Q: The target is a bacterial DUF1801 domain-containing protein: MPMWSSAMVDSVEEFLDDYAPEVRALALGLRALVRKVVPDAAEKLHRPWRTIAYGRTRKFCAIAPHQAWVNLQFHNGATLEDPTGLLEGTGKSMRHVKVTTLADLEDERVATLLRQAAEGAA
The starting binder is a nanobody, numbered sequentially along its chain: QVQLQESGGGLVQAGGSLRLSCTTSGLTSSIYAMSWFRQAPGEEREFVGAILLEYGSTDYADSVKGRFTISRDNAKNTFYLQMNSLKTEDTAVYYCAAANYNVPYDPEDFDYWGQGTQVTVSS

Backbone model:
């Protein structure tokens, strides 16, 4: 079969086929947002842990789909400026934004949190 | 308030088996992972294995894969670590830990820890 390029299977898209279409759409929307805001981030799928992780020198966020929503997790979330209280969580360092609708992806404060997190991981 | 308590440690001969328990209280619906870690003297805590609570999937460190198994008894609020074919290098204090996130491998990503239980494997 000379020189036909086949479509490469995107492992993240294949992984997300396990999820309801609504959850899949949210996760793909977050993936696109991370790539837009932090185009140099390395992406790694951790299949056993069901996360799509992002890093530069250090990891800074991950997309964690659940049954009916998606969390955008911030590794050092406790250090991020969050004056409107968008972040949830009570642990030592990790925080998340809970994404339940496509409209949540339009919130400019999510992009602002992503920029802060990526800057701390440079 | 999340509380974790390990038990079941002790002295066992190499090749033997031991079952550790992690009794839990106060777990919330936002706890997504339970992990076992271990620490030998003078070493950092190392990942042993974990279970995702939402899906029941498990993962293990290469050094214990095939020998150790995590299981759960919801009626008793208890997680177990079944350790078979024990080796002297398995000697350590074993900890259970819980996290609000699906982050299995780095102790820094876990928010809640038990006190630990000593496992000693003699030759």
């Amino acid at each position: 079969m000379p020189m036909w390029s086949s479509a490469m299977v995107d492992s993240v898209e294949e992984f997300l086929d396990d999820y309801a279409p609504e959850v899949r759409a949210l996760a793909l929307g977050l993936r696109a947002l991370v790539r837009k805001v932090v185009p140099d981030a390395a992406e790694k799928l951790h299949r056993p842990w069901r996360t799509i992780a992002y890093g530069r020198t250090r990891k800074f966020c991950a997309i964690a789909p659940h049954q009916a929503w998606v969390n955008l997790q911030f590794h050092n979330g406790a250090t991020l400026e969050d004056p409107t209280g968008l972040l949830e969580g009570t642990g030592k360092s990790m925080r998340h934004v809970k994404v339940t609708t496509l409209a949540d992806l339009e919130d400019e404060r999510v992009a602002t949190l992503l920029r802060q997190a990526a800057e701390g991981a440079a | 308030q999340v509380q974790l308590q390990e038990s079941g440690g002790g002295l066992v001969q190499a090749g033997g088996s031991l079952r550790l328990s992690c009794t839990t209280s106060g777990l919330t619906s936002s706890i997504y992972a339970m992990s076992w870690f271990r620490q030998a003297p003078g070493e950092e805590r190392e990942f042993v294995g974990a279970i995702l609570l939402e899906y029941g999937s498990t993962d293990y460190a290469d050094s214990v894969k095939g020998r150790f198994t995590i299981s759960r008894d919801n009626a008793k609020n208890t997680f177990y670590l079944q350790m078979n074919s024990l080796k002297t290098e398995d000697t350590a204090v074993y900890y259970c830990a819980a996290a609000n996130y699906n982050v299995p491998y780095d102790p820094e990503d876990f928010d809640y820890w038990g006190q630990g239980t000593q496992v000693t494997v003699s030759s």
Where do they meet?

A: Target W49, in a helix, is surrounded by binder F47, A50, L52, D59, P104 and Y105. CDR2 also reaches target R50, H66 and Q67, while CDR3 meets target Q73, H75 and K92 through H96. All structures and binding effects here are computed, not measured.

Q: What does D59N/D111S do?

A: Predicted affinity is about unchanged, so neither edit stays. In CDR2, N59 rests against target P48 and W49 as aspartate does. In CDR3, S111 loses a hydrogen bond to the target K92 backbone, apparently at little cost.

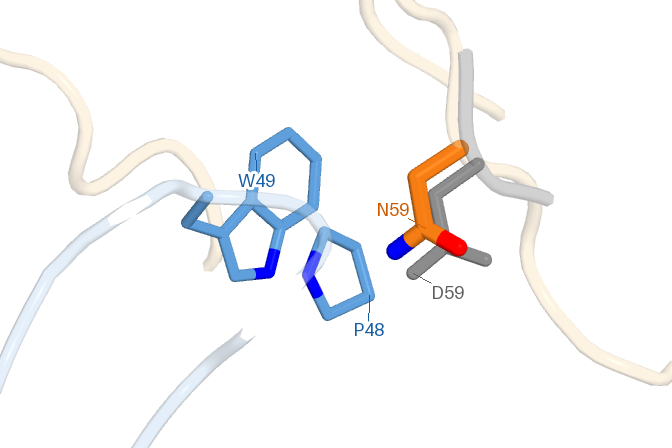
D59N beside target P48 and W49, with the old side chain gray, the new one orange and target residues blue. In every panel, a dashed line is a polar contact in that particular model; a bond that most other predictions lack is treated as absent in the text.

Q: And I31T/V103G/Y105F?

A: This design is predicted to bind better and becomes the current lead. T31 in CDR1 gains contact with target H66 and W69. F105 keeps its ring against target W49, without tyrosine's hydrogen bond. G103 gives up contact with target M94, while binder N102 newly reaches target A64 and Q73. Glycine may let CDR3 settle closer, but no single edit can be credited.

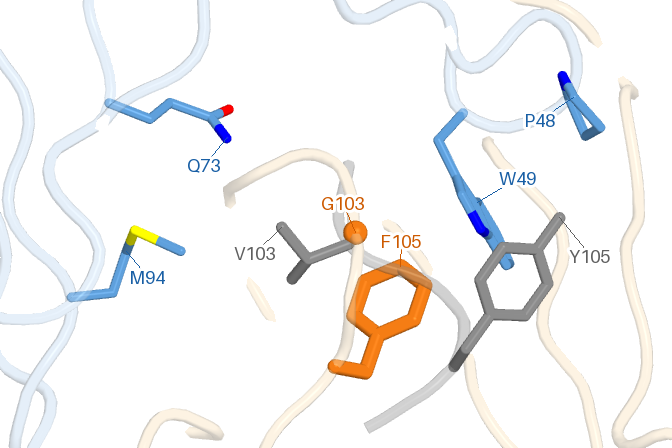
V103G/Y105F with target P48, W49, Q73 and M94.

Q: What about D59N alone?

A: It is computed to be roughly neutral and is not kept. Contact with target P48 and W49 persists, suggesting that the charge matters little here.

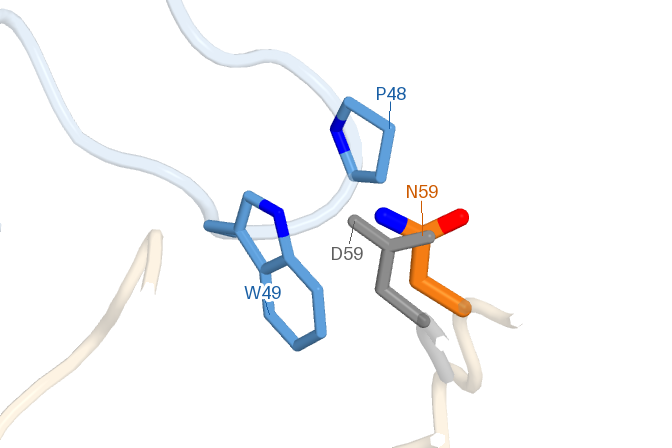
D59N with target P48 and W49.

Q: How does P104K fare?

A: Predicted affinity is far lower, and no reliable binding pose emerges. The CDR3 proline lies against target K59. Lysine might repel that residue, and losing proline's rigid ring could loosen the loop.

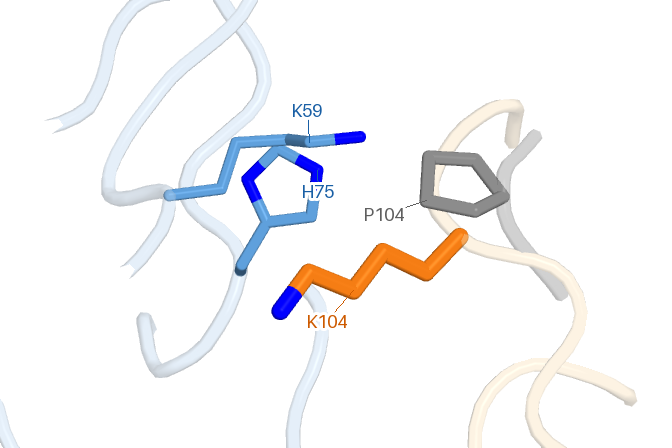
P104K overlaid on the earlier design's pose, with target K59 and H75.

Q: T58V/Y101I/E108W?

A: The combination is computed to be highly unfavorable, with the binder's placement uncertain. Of the original residues, only Y101 consistently touches the target, at Q73 and M94. Losing its broad ring is a plausible cause, though not an isolated one.

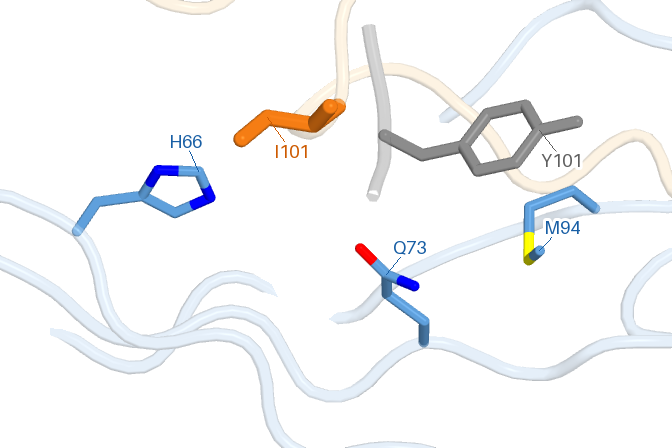
Y101I overlaid on the earlier design's pose, with target H66, Q73 and M94.

Q: What happens with N102F/G103L/D111E?

A: It is predicted to diminish binding. N102 hydrogen-bonds to the target W49 backbone and, through its own backbone, to target Q73; F102 merely leans on Q73. L103 reaches target H46 and H75, and E111 meets target G91, but these contacts seemingly cannot replace the polar fit.

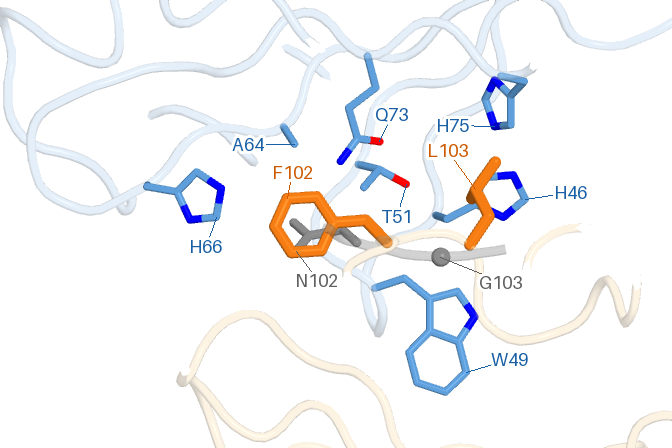
N102F/G103L with target H46, W49, T51, A64, H66, Q73 and H75.

Q: And Y101W/G103Q/E108L?

A: The design is far inferior by the score and has no dependable pose. Two edits add bulk, where Y101 meets target Q73 and M94 and where G103 skims target W49 and T51. Crowding is possible, but unconfirmed.

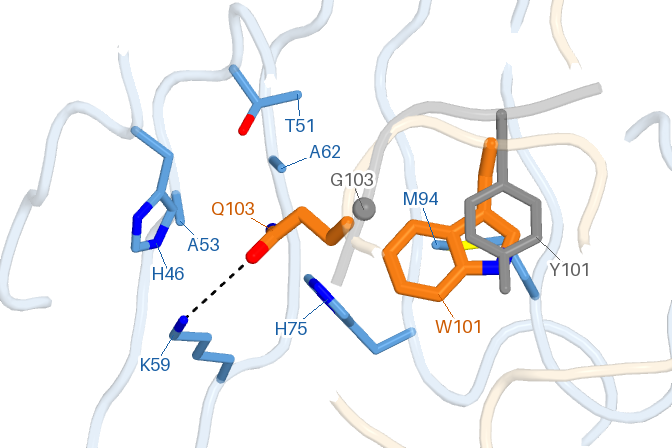
Y101W/G103Q with target H46, T51, A53, K59, A62, H75 and M94.

Q: What about L52R/P104G?

A: This pair is predicted to bind much worse, with no trustworthy complex. Arginine replaces a hydrophobic contact with target W49 and brings positive charge near target R50. Glycine removes the proline beside target K59, probably making CDR3 floppier. Either could be responsible.

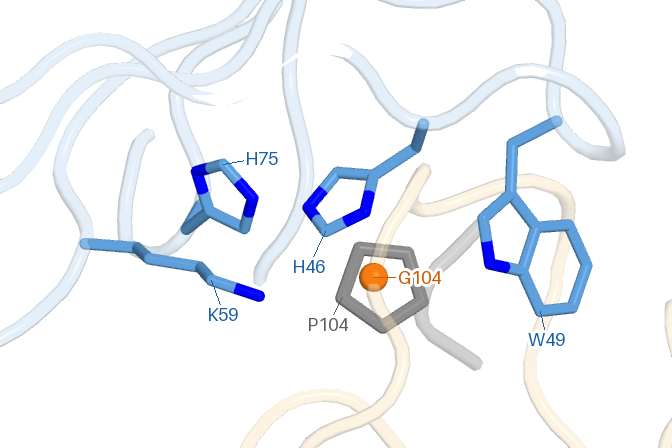
P104G with target H46, W49, K59 and H75.

Q: Y101Q/F105I/D109T?

A: Predicted affinity is much lower, and the pose is unresolved. The binder loses two aromatic rings, one against target Q73 and M94 and one against target W49, while also changing D109, another partner of M94. The smaller replacements may cover too little surface.

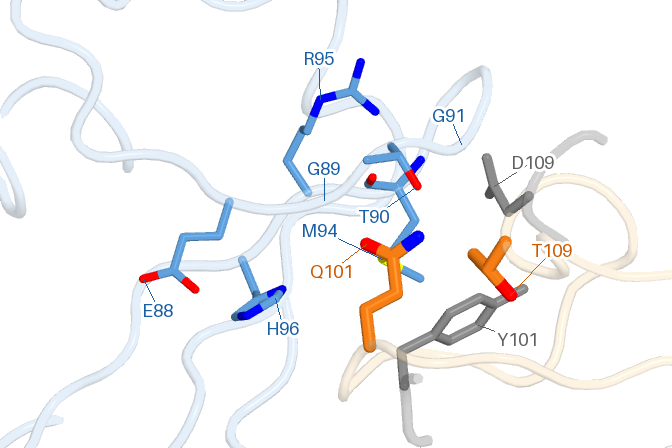
Y101Q/D109T overlaid on the earlier design's pose, with target E88, G89, T90, G91, M94, R95 and H96.

Q: How does Y55L/D59L/P104E do?

A: It is computed to be strongly unfavorable. L55 still touches target R50 but loses tyrosine's hydrogen bonds to target Y19 and the P65 backbone. L59 keeps the old contacts. E104 gains a salt bridge to target K59 and a hydrogen bond to target H46, so complementary charge does not rescue this design.

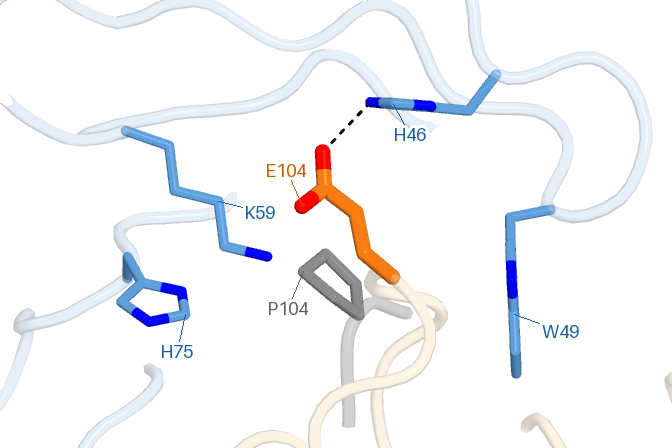
P104E with target H46, W49, K59 and H75.

Q: What does S57N/D109E do?

A: The pair is predicted to boost binding and becomes the current lead. In CDR2, N57 trades serine's hydrogen bond to the target P48 backbone for bonds to target R50 and the R47 backbone. D109 only touches target M94, whereas E109 hydrogen-bonds to the target backbone from K92 through M94 and to the S93 side chain. Extra reach may help both, though their shares are unknown.

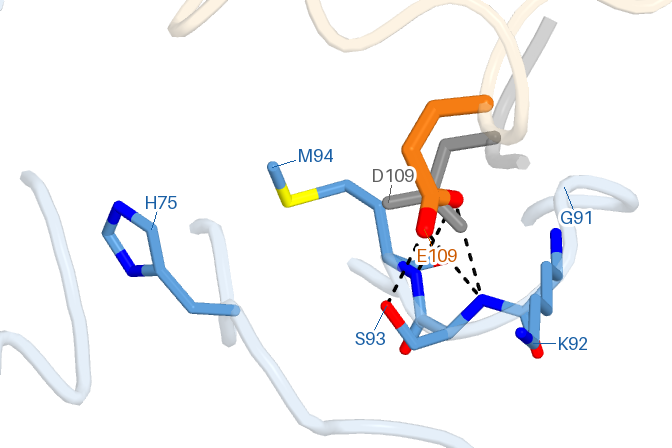
D109E with target H75, G91, K92, S93 and M94.

Q: And L52I/G103T/F105Y?

A: This design is inferior by the score. I52 keeps target W49 but loses R50, and Y105 stays against W49. T103 touches target M94 in place of glycine's backbone hydrogen bond to target Q73. Binder N57 and N102 also lose contacts, suggesting that the added branching unsettles both loops.

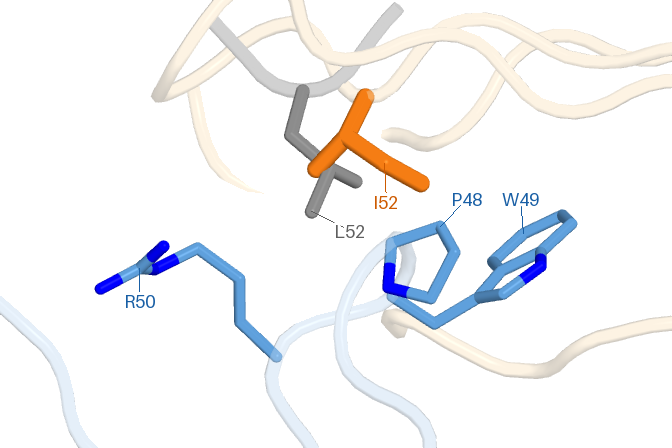
L52I with target P48, W49 and R50.

Q: Y55F/G103V/F105Y?

A: Predicted affinity is lower. F55 retains target Y19 and R50, and Y105 regains its hydrogen bond to target W49. However, V103 lacks glycine's bond to target Q73, and binder N57 lets go of target R50. The result fits a preference for glycine at 103 or phenylalanine at 105, without separating them.

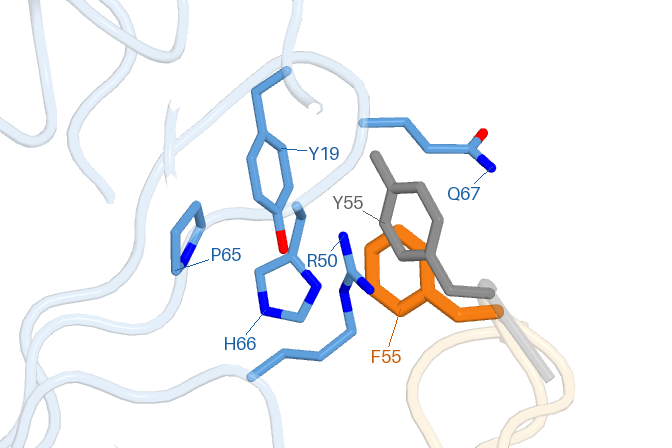
Y55F with target Y19, R50, P65, H66 and Q67.

Q: What about T58S/P104R/F105E?

A: It is predicted to bind far worse. S58 loses a faint contact with target P48, R104 keeps target W49 but loses H75, and E105 only grazes W49. A carboxylate is probably a poor substitute for a ring against tryptophan, and the proline is gone too.

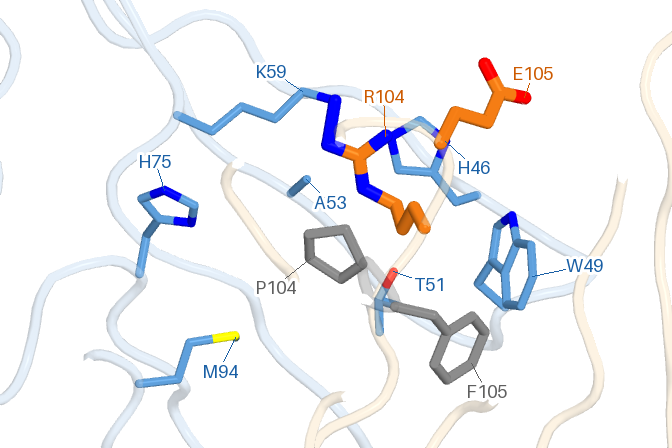
P104R/F105E with target H46, W49, T51, A53, K59, H75 and M94.

Q: How does F110Y fare?

A: The edit is computed to be favorable and joins the current lead. F110 has no lasting target contact, and Y110 only brushes target W49 and K92. Binder Y101, however, gains contact with target Q73 and R95 and a hydrogen bond to the M94 backbone, so the benefit may come through the shape of CDR3.

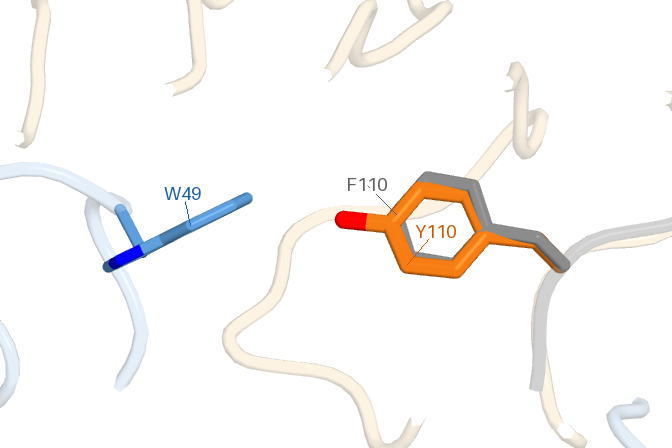
F110Y with target W49, the old binder overlaid on the new pose.

Q: And M34I?

A: It is predicted to diminish binding sharply, although neither side chain at this CDR1 position contacts the target. Binder L52 loses target R50, and hydrogen bonds from binder N57 to target R50 and binder Y101 to target H96 disappear. Direct contacts cannot explain this; altered packing beneath the loops might.

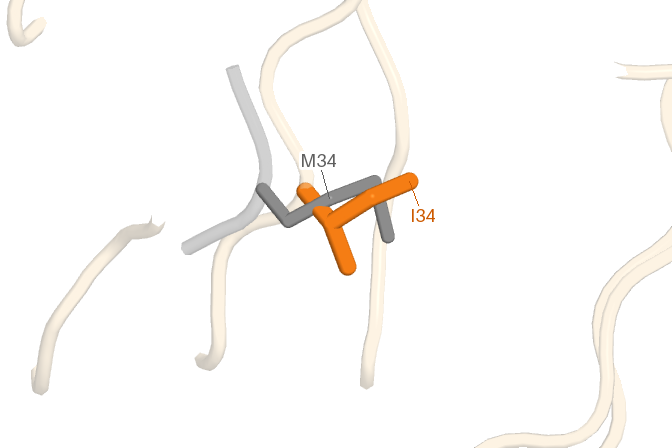
M34I, with no target residue near enough to draw.

Q: Which design is best overall?

A: The one carrying I31T/S57N/V103G/Y105F/D109E/F110Y: QVQLQESGGGLVQAGGSLRLSCTTSGLTSSTYAMSWFRQAPGEEREFVGAILLEYGNTDYADSVKGRFTISRDNAKNTFYLQMNSLKTEDTAVYYCAAANYNGPFDPEEYDYWGQGTQVTVSS
It is predicted to bind far better than the start, with a confidently modelled interface. The hydrogen bonds seen earlier for E109 are not evident in this model, so their role is uncertain.

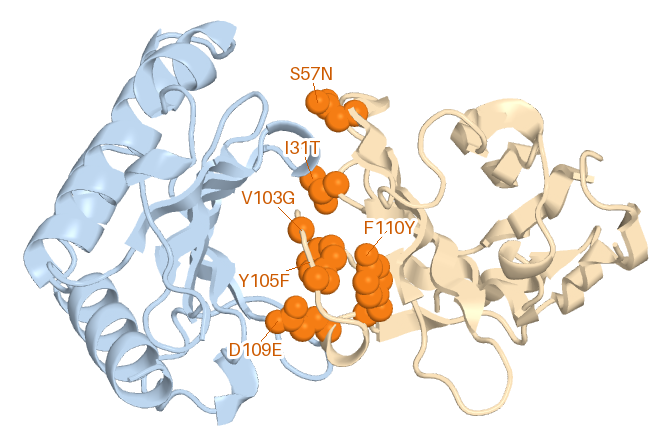
The final complex, target pale blue and binder pale orange, with side chains that differ from the start as orange spheres.

Q: What does this target want from a binder?

A: The predictions favor enclosing target W49 with the binder's hydrophobic F47, A50, L52, P104 and F105, while binder 59 accepts aspartate or asparagine. They favor binder Y101 across target Q73 and M94 through H96, and a compact N102 and G103 hydrogen-bonding along target W49 through T51 and to Q73. Binder Y55 and N57 suit target R50, and binder T31 and E54 suit target H66. The best design also has E109 and Y110, the latter apparently helping indirectly.

The predictions disfavor P104K and M34I most clearly, since each is tested alone. Combined edits also argue against other replacements of P104 or Y101, side chains at 103, and loss of the ring at 105, even when they bring new contacts.